The target is a bacterial seryl-tRNA synthetase domain-containing protein.

Target sequence: MLDIKFLRENPDVVKQNIKNKFQDRKLPLVDEVIELDKENREIKQEVQALRADRNKLSKQIGALMGQGKKEEAEEVKNRLQHLLIVLKN

Starting nanobody, numbered sequentially along the chain: QVQLVESGGGLVQAGGSLRLSCAASGFTVNDYRMRWYRQAPGKEREWVAAIWKGVDITYYADSVKGRFTISRDNAKNTVYLQMNSLKPEDTAVYYCNVRIRDYGGRPRRYWGQGTQVTVSA

All structures and binding outcomes here are computer predictions, not measurements.

## Round 1

Would you expect the binder mutations R35Y and W52M to loosen its hold on the target?

Result: Yes, the predicted hold loosens. CDR1 loses a positive charge and CDR2 a bulky ring, but neither design docks convincingly, so contacts cannot explain why. The starting sequence remains the working design.

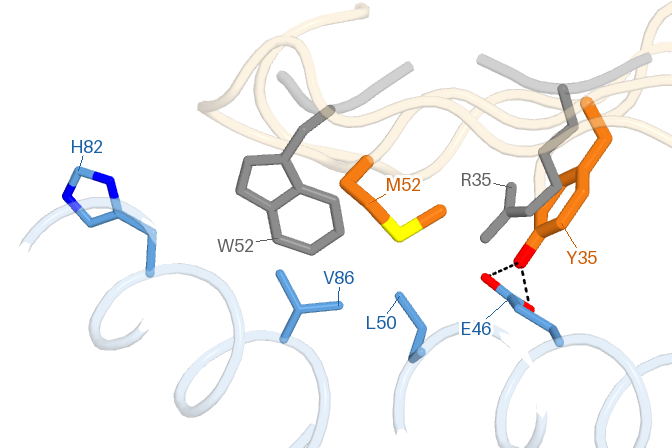
R35Y and W52M near target E46, L50, H82 and V86, with old side chains gray, new ones orange and target residues blue. The close-ups each come from a single predicted structure, whose polar contacts are dashed; only those that persist from model to model count as bonds in the text.

## Round 2

True or false: I57W with Y59S would boost the binder's affinity.

Result: False; predicted affinity stays about level. CDR2 gains a large ring at one position and loses one at another, and the binder still finds no reliable placement. Neither mutation is kept.

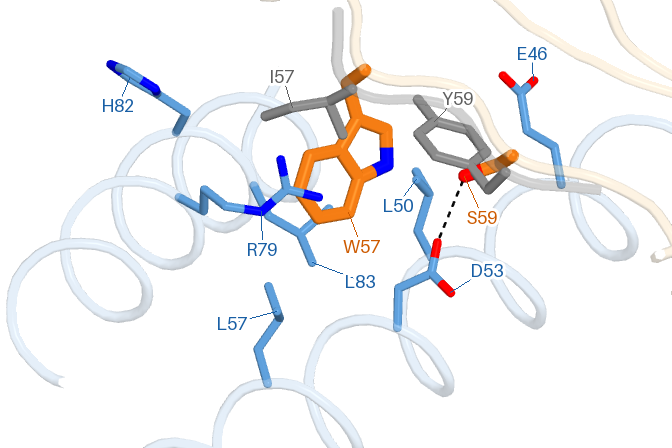
I57W and Y59S with target E46, L50, R79, H82 and L83.

## Round 3

Does R35T cost us anything in binding?

Result: Yes, some predicted binding is lost. Threonine is short and neutral, so CDR1 may miss arginine's reach or charge, though the docking is too uncertain to tell. The mutation is dropped.

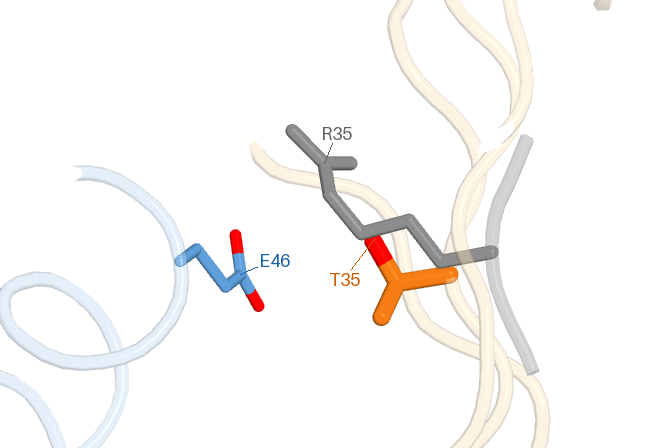
R35T beside target E46.

## Round 4

Pick the right word for binding with R33G and R35F: stronger or weaker?

Result: Weaker, as modelled. Two positive charges leave CDR1 together, and with no dependable complex their effects cannot be separated. Both arginines stay.

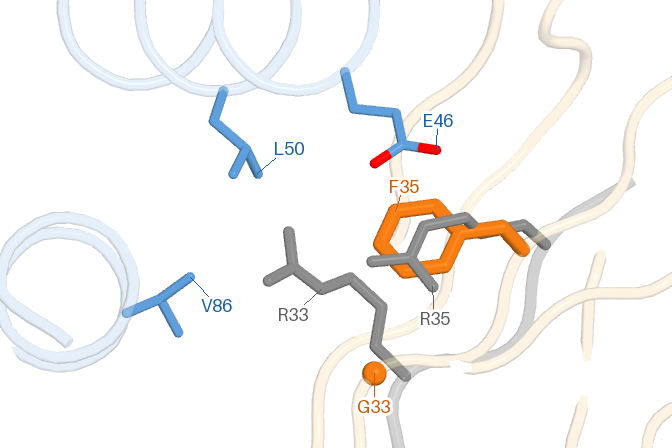
R33G and R35F with target E46, L50 and V86.

## Round 5

Would you expect R109S to loosen the binder's hold?

Result: Yes, it is predicted to loosen. A small, neutral serine replaces a long, charged side chain in CDR3. No trustworthy contacts are available to explain the loss, and R109 is retained.

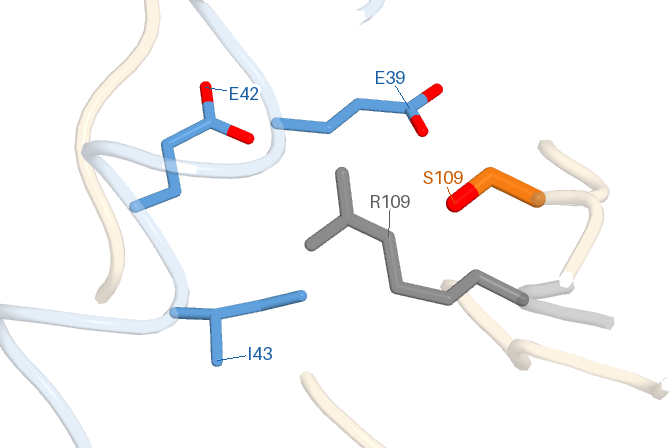
R109S near target E39, E42 and I43.

## Round 6

True or false: R109Q would boost affinity.

Result: False; computed affinity goes down. Glutamine keeps much of arginine's length and can still form hydrogen bonds, which suggests that the missing charge matters. The placement remains uncertain, and the mutation is discarded.

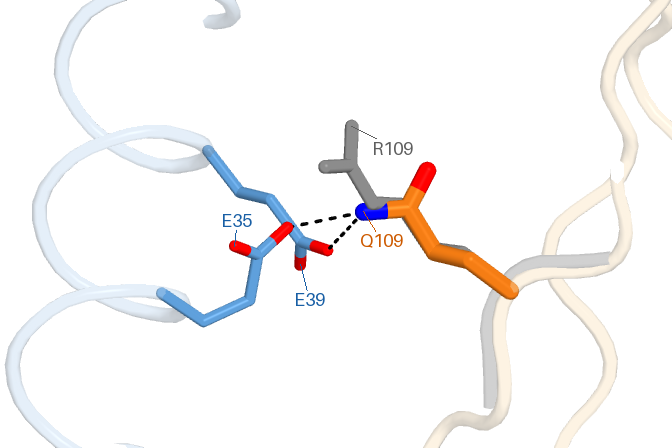
R109Q near target E35 and E39, with the old binder overlaid on the new pose.

## Round 7

Does combining R33A and R109M cost us any binding?

Result: Yes, modelled binding falls. CDR1 and CDR3 each trade an arginine for a nonpolar side chain, again without convincing docking. Every variant so far that removes an arginine has fared worse, hinting that this target favors positive charge. Neither change is kept.

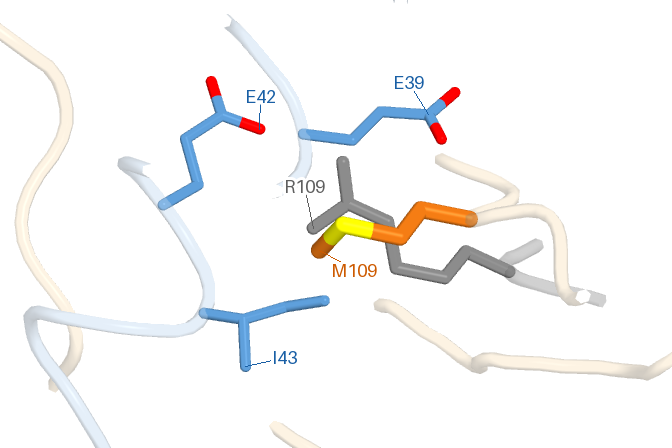
R109M near target E39, E42 and I43.

## Round 8

Is binding stronger or weaker with K53W and I57V?

Result: Weaker, by prediction. In CDR2, a charged lysine becomes a bulky ring and an isoleucine loses a methyl group. No reliable interface emerges to show which matters, and the working design is unchanged.

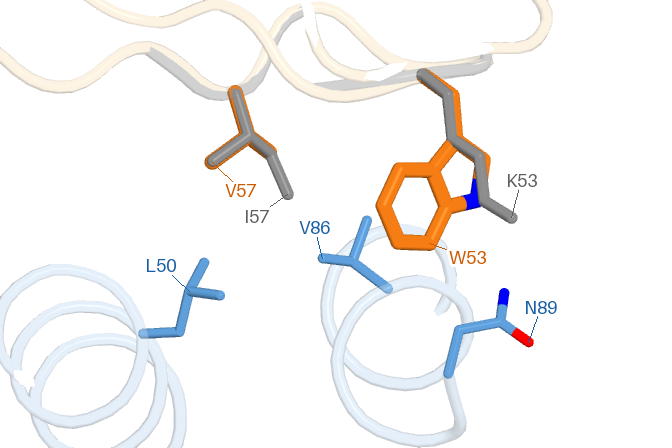
K53W and I57V near target L50, V86 and N89, with the old binder overlaid on the new pose.

## Round 9

Would you expect W52D to loosen the binder's hold?

Result: No, the predicted hold tightens greatly. The binder docks credibly for the first time, with D52 in CDR2 hydrogen bonding to target H82. Aspartate may fit where tryptophan was too bulky, while giving the histidine a polar partner. W52D enters the working design.

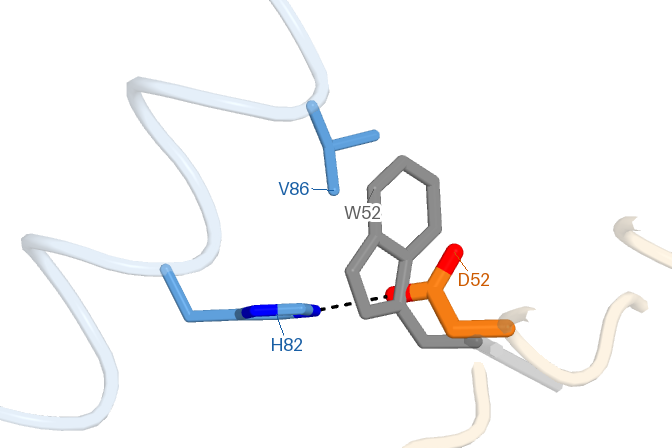
W52D with target H82 and V86.

## Round 10

True or false: I57V alone would boost the working design's affinity.

Result: False; predicted affinity is about level. Binder I57 rests against target R79 and H82, while the shorter valine keeps only H82. The R79 contact seems to contribute little, and the mutation is not adopted.

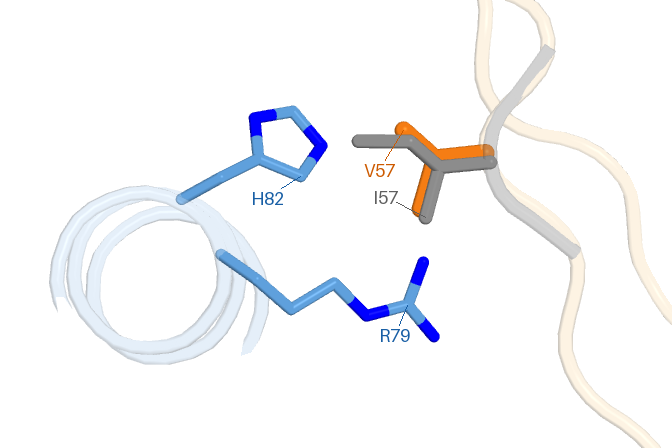
I57V beside target R79 and H82.

## Round 11

Do R35K and R109I together cost us anything?

Result: Yes, computed binding declines. Lysine preserves the salt bridge that binder R35 makes with target E46. Isoleucine lies against target E39 and I43 but cannot replace R109's salt bridges to E39 and E42. In the framework, binder R45 gains a backbone hydrogen bond to target Q45, while binder W47 stops packing against that residue.

The lost salt bridges are the likeliest cause, consistent with the earlier replacements of R109, though this pair does not isolate them. Both mutations are dropped.

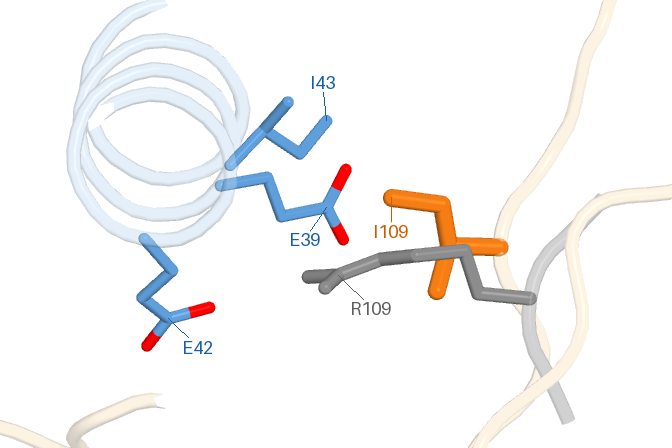
R109I with target E39, E42 and I43.

## Round 12

Choose a word for binding with R33F and R35E: stronger or weaker?

Result: Far weaker in the prediction, with no reliable docking left. Both binder arginines form salt bridges with target E46 in the working design, and R33 also touches V86. The variant removes both bridges and adds a glutamate that would probably repel E46. The arginines stay.

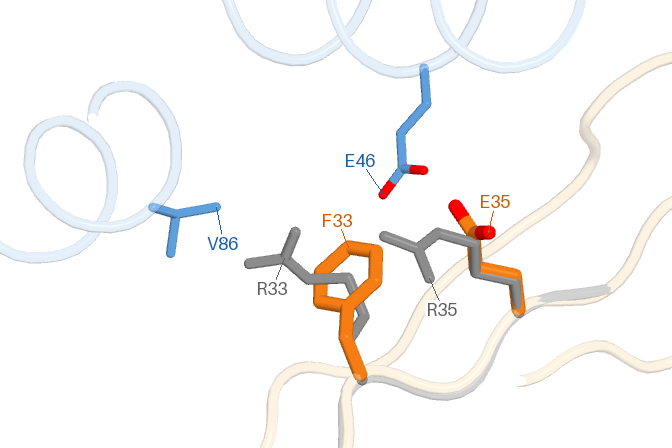
R33F and R35E near target E46 and V86, with the variant overlaid on the earlier design's pose.

## Round 13

Would you expect D52Y with Y59R to loosen the hold?

Result: Yes, the modelled hold loosens sharply, and the placement becomes uncertain. The pair removes binder D52, which bonds to target H82, and Y59, which covers target L50 and L83. A large ring returning to position 52, or a charge facing those leucines, could be responsible. Neither is kept.

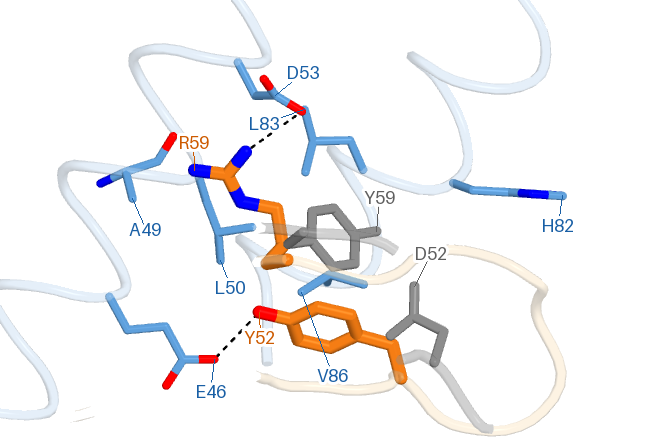
D52Y and Y59R with target E46, L50, H82, L83 and V86.

## Round 14

True or false: G54N would boost affinity.

Result: False; computed affinity barely moves. Neither glycine nor asparagine at this CDR2 position makes lasting contact with the target. Binder D52 gains some packing against target H82, without evident benefit. G54 stays.

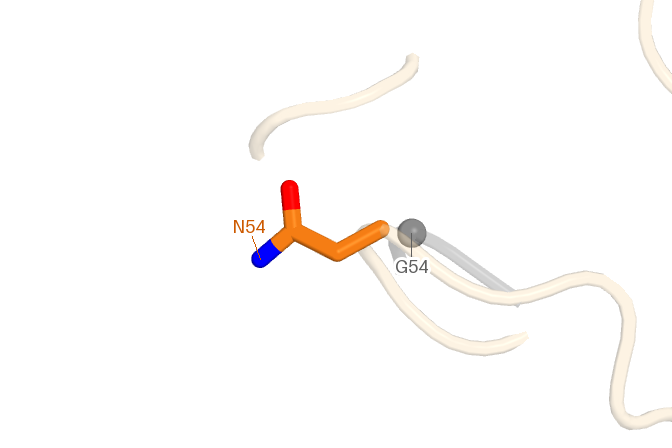
G54N, with no target residue close enough to be drawn.

## Round 15

Does pairing R33K with V55Y cost us any binding?

Result: No, it gains predicted binding. Binder V55 only grazes target H82, whereas tyrosine packs against both H82 and I85. K33 merely brushes target E46 and V86, giving up arginine's salt bridge.

The binder also shifts. Its framework E44 meets target K38, and its R45 forms a salt bridge with target E35, though it comes close to the like-charged K38. Binder R45 loses packing on target E42, and the hydrogen bonds from binder W47 to target Q45 and binder D52 to target H82 disappear.

The larger ring and the new framework contacts plausibly outweigh these losses, but neither mutation can be credited alone. Both join the working design.

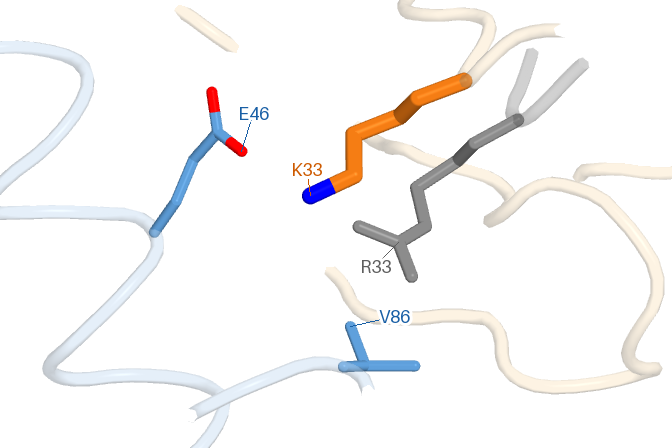
R33K with target E46 and V86.

## Round 16

Stronger or weaker: how does binding change with N30S and I57V?

Result: Stronger, as computed. Position 30 in CDR1 has no persistent target contact before or after. Binder V57 keeps isoleucine's packing against target H82, L83 and V86 but loses R79, and binder Y55 loses target I85.

These contacts do not explain the gain. I57V alone made little difference in round 10, but that was before the binder shifted, so the credit remains open. Both mutations are carried forward.

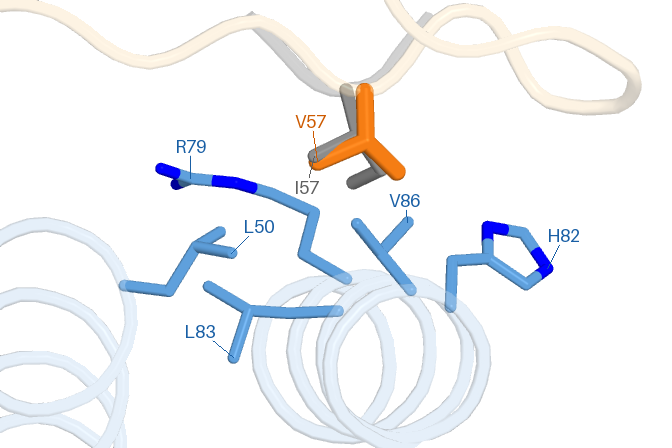
I57V among target L50, R79, H82, L83 and V86.

## Round 17

Would you expect R35E and Y55R to loosen the hold?

Result: Yes, the predicted hold is much looser, and credible docking is lost. Binder R35 had a salt bridge to target E46, and Y55 lay against target H82. As in round 12, charge reversal at position 35 is a strong suspect, although losing the ring may contribute. The pair is discarded.

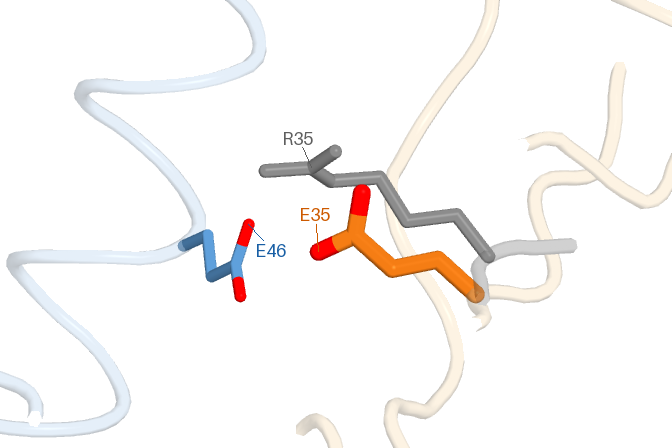
R35E beside target E46.

## Round 18

True or false: Y55P with Y59H would boost affinity.

Result: False; modelled affinity drops steeply. Proline scarcely reaches target H82 and may constrain CDR2. Histidine keeps the contact with target L50 but loses Y59's packing and hydrogen bond with E46. Binder E44 and R45 also lose their hold on target K38 and E35.

A salt bridge from binder K33 to target E46 appears, and the W47 and D52 hydrogen bonds return, yet they evidently do not compensate. Both tyrosines stay.

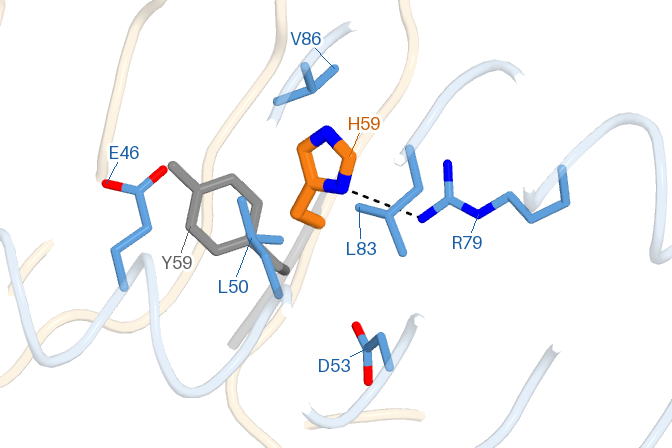
Y59H with target E46, L50, L83 and V86.

## Round 19

Do T58R and Y59R together cost us anything?

Result: Yes, a great deal of predicted binding is lost. Binder position 58 only skims target D53 with either side chain. R59 still packs against target E46 and L50 and replaces tyrosine's hydrogen bond to E46 with a salt bridge, while binder Y55 regains target I85.

The contacts do not account for so large a loss. A flexible, charged arginine may suit this partly nonpolar site poorly, but T58R could also be responsible. Neither is kept.

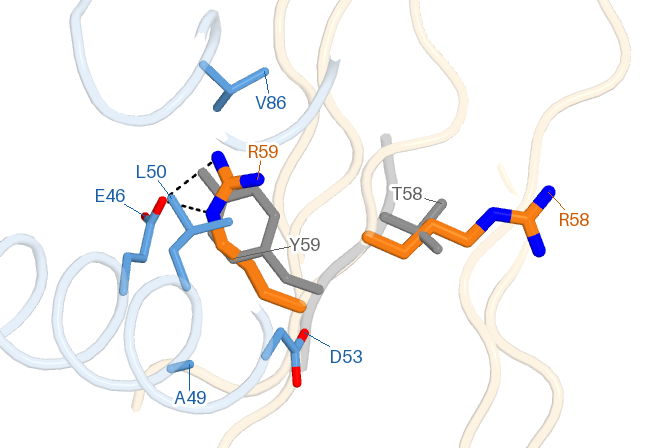
T58R and Y59R with target E46, A49, L50, D53 and V86.

## What this target wants

The best design is the working design from round 16, carrying N30S, R33K, W52D, V55Y and I57V. It is predicted to bind far better than the start, with moderate confidence in its interface.

Final sequence: QVQLVESGGGLVQAGGSLRLSCAASGFTVSDYKMRWYRQAPGKEREWVAAIDKGYDVTYYADSVKGRFTISRDNAKNTVYLQMNSLKPEDTAVYYCNVRIRDYGGRPRRYWGQGTQVTVSA

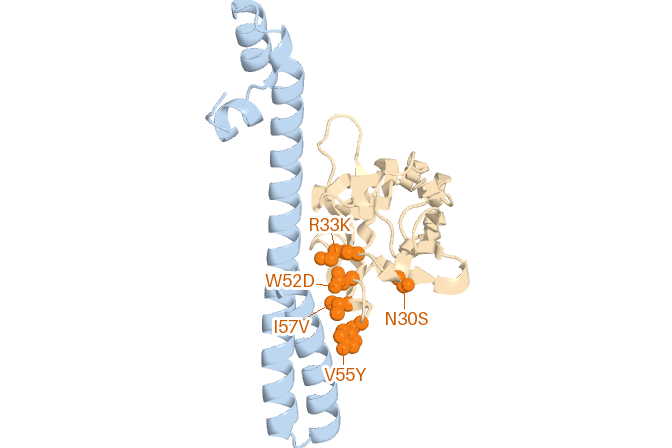
The whole final complex, with the target pale blue, the binder pale orange and side chains changed from the start as orange spheres.

The predictions favor long, positive side chains facing the target's helical run of glutamates. Binder R35 pairs with E46, R109 with E39 and E42, and R45 with E35 and E42. The framework adds salt bridges from binder E44 to target R41 and binder K65 to target D53. It also packs Y37 against target E42, and W47 against target Q45, E46 and A49.

Around target H82, L83 and V86, the predictions favor a close fit from CDR2. Aspartate at binder position 52 is the one large gain traced to a single mutation. It ends up packing against V86 without its H82 hydrogen bond, so its small size may matter more than that bond. The best design also uses an aromatic Y55 against H82 and a compact, nonpolar V57 against all three residues. Binder Y59 both covers target L50 and hydrogen bonds to E46.

The predictions argue against neutral replacements at binder positions 35 and 109, an acid at 35, and large rings at 52. Variants replacing Y55 or Y59 in a docked design also fare much worse, though always with a second mutation. Added positive charge is no general remedy, since even a new salt bridge can accompany much weaker predicted binding.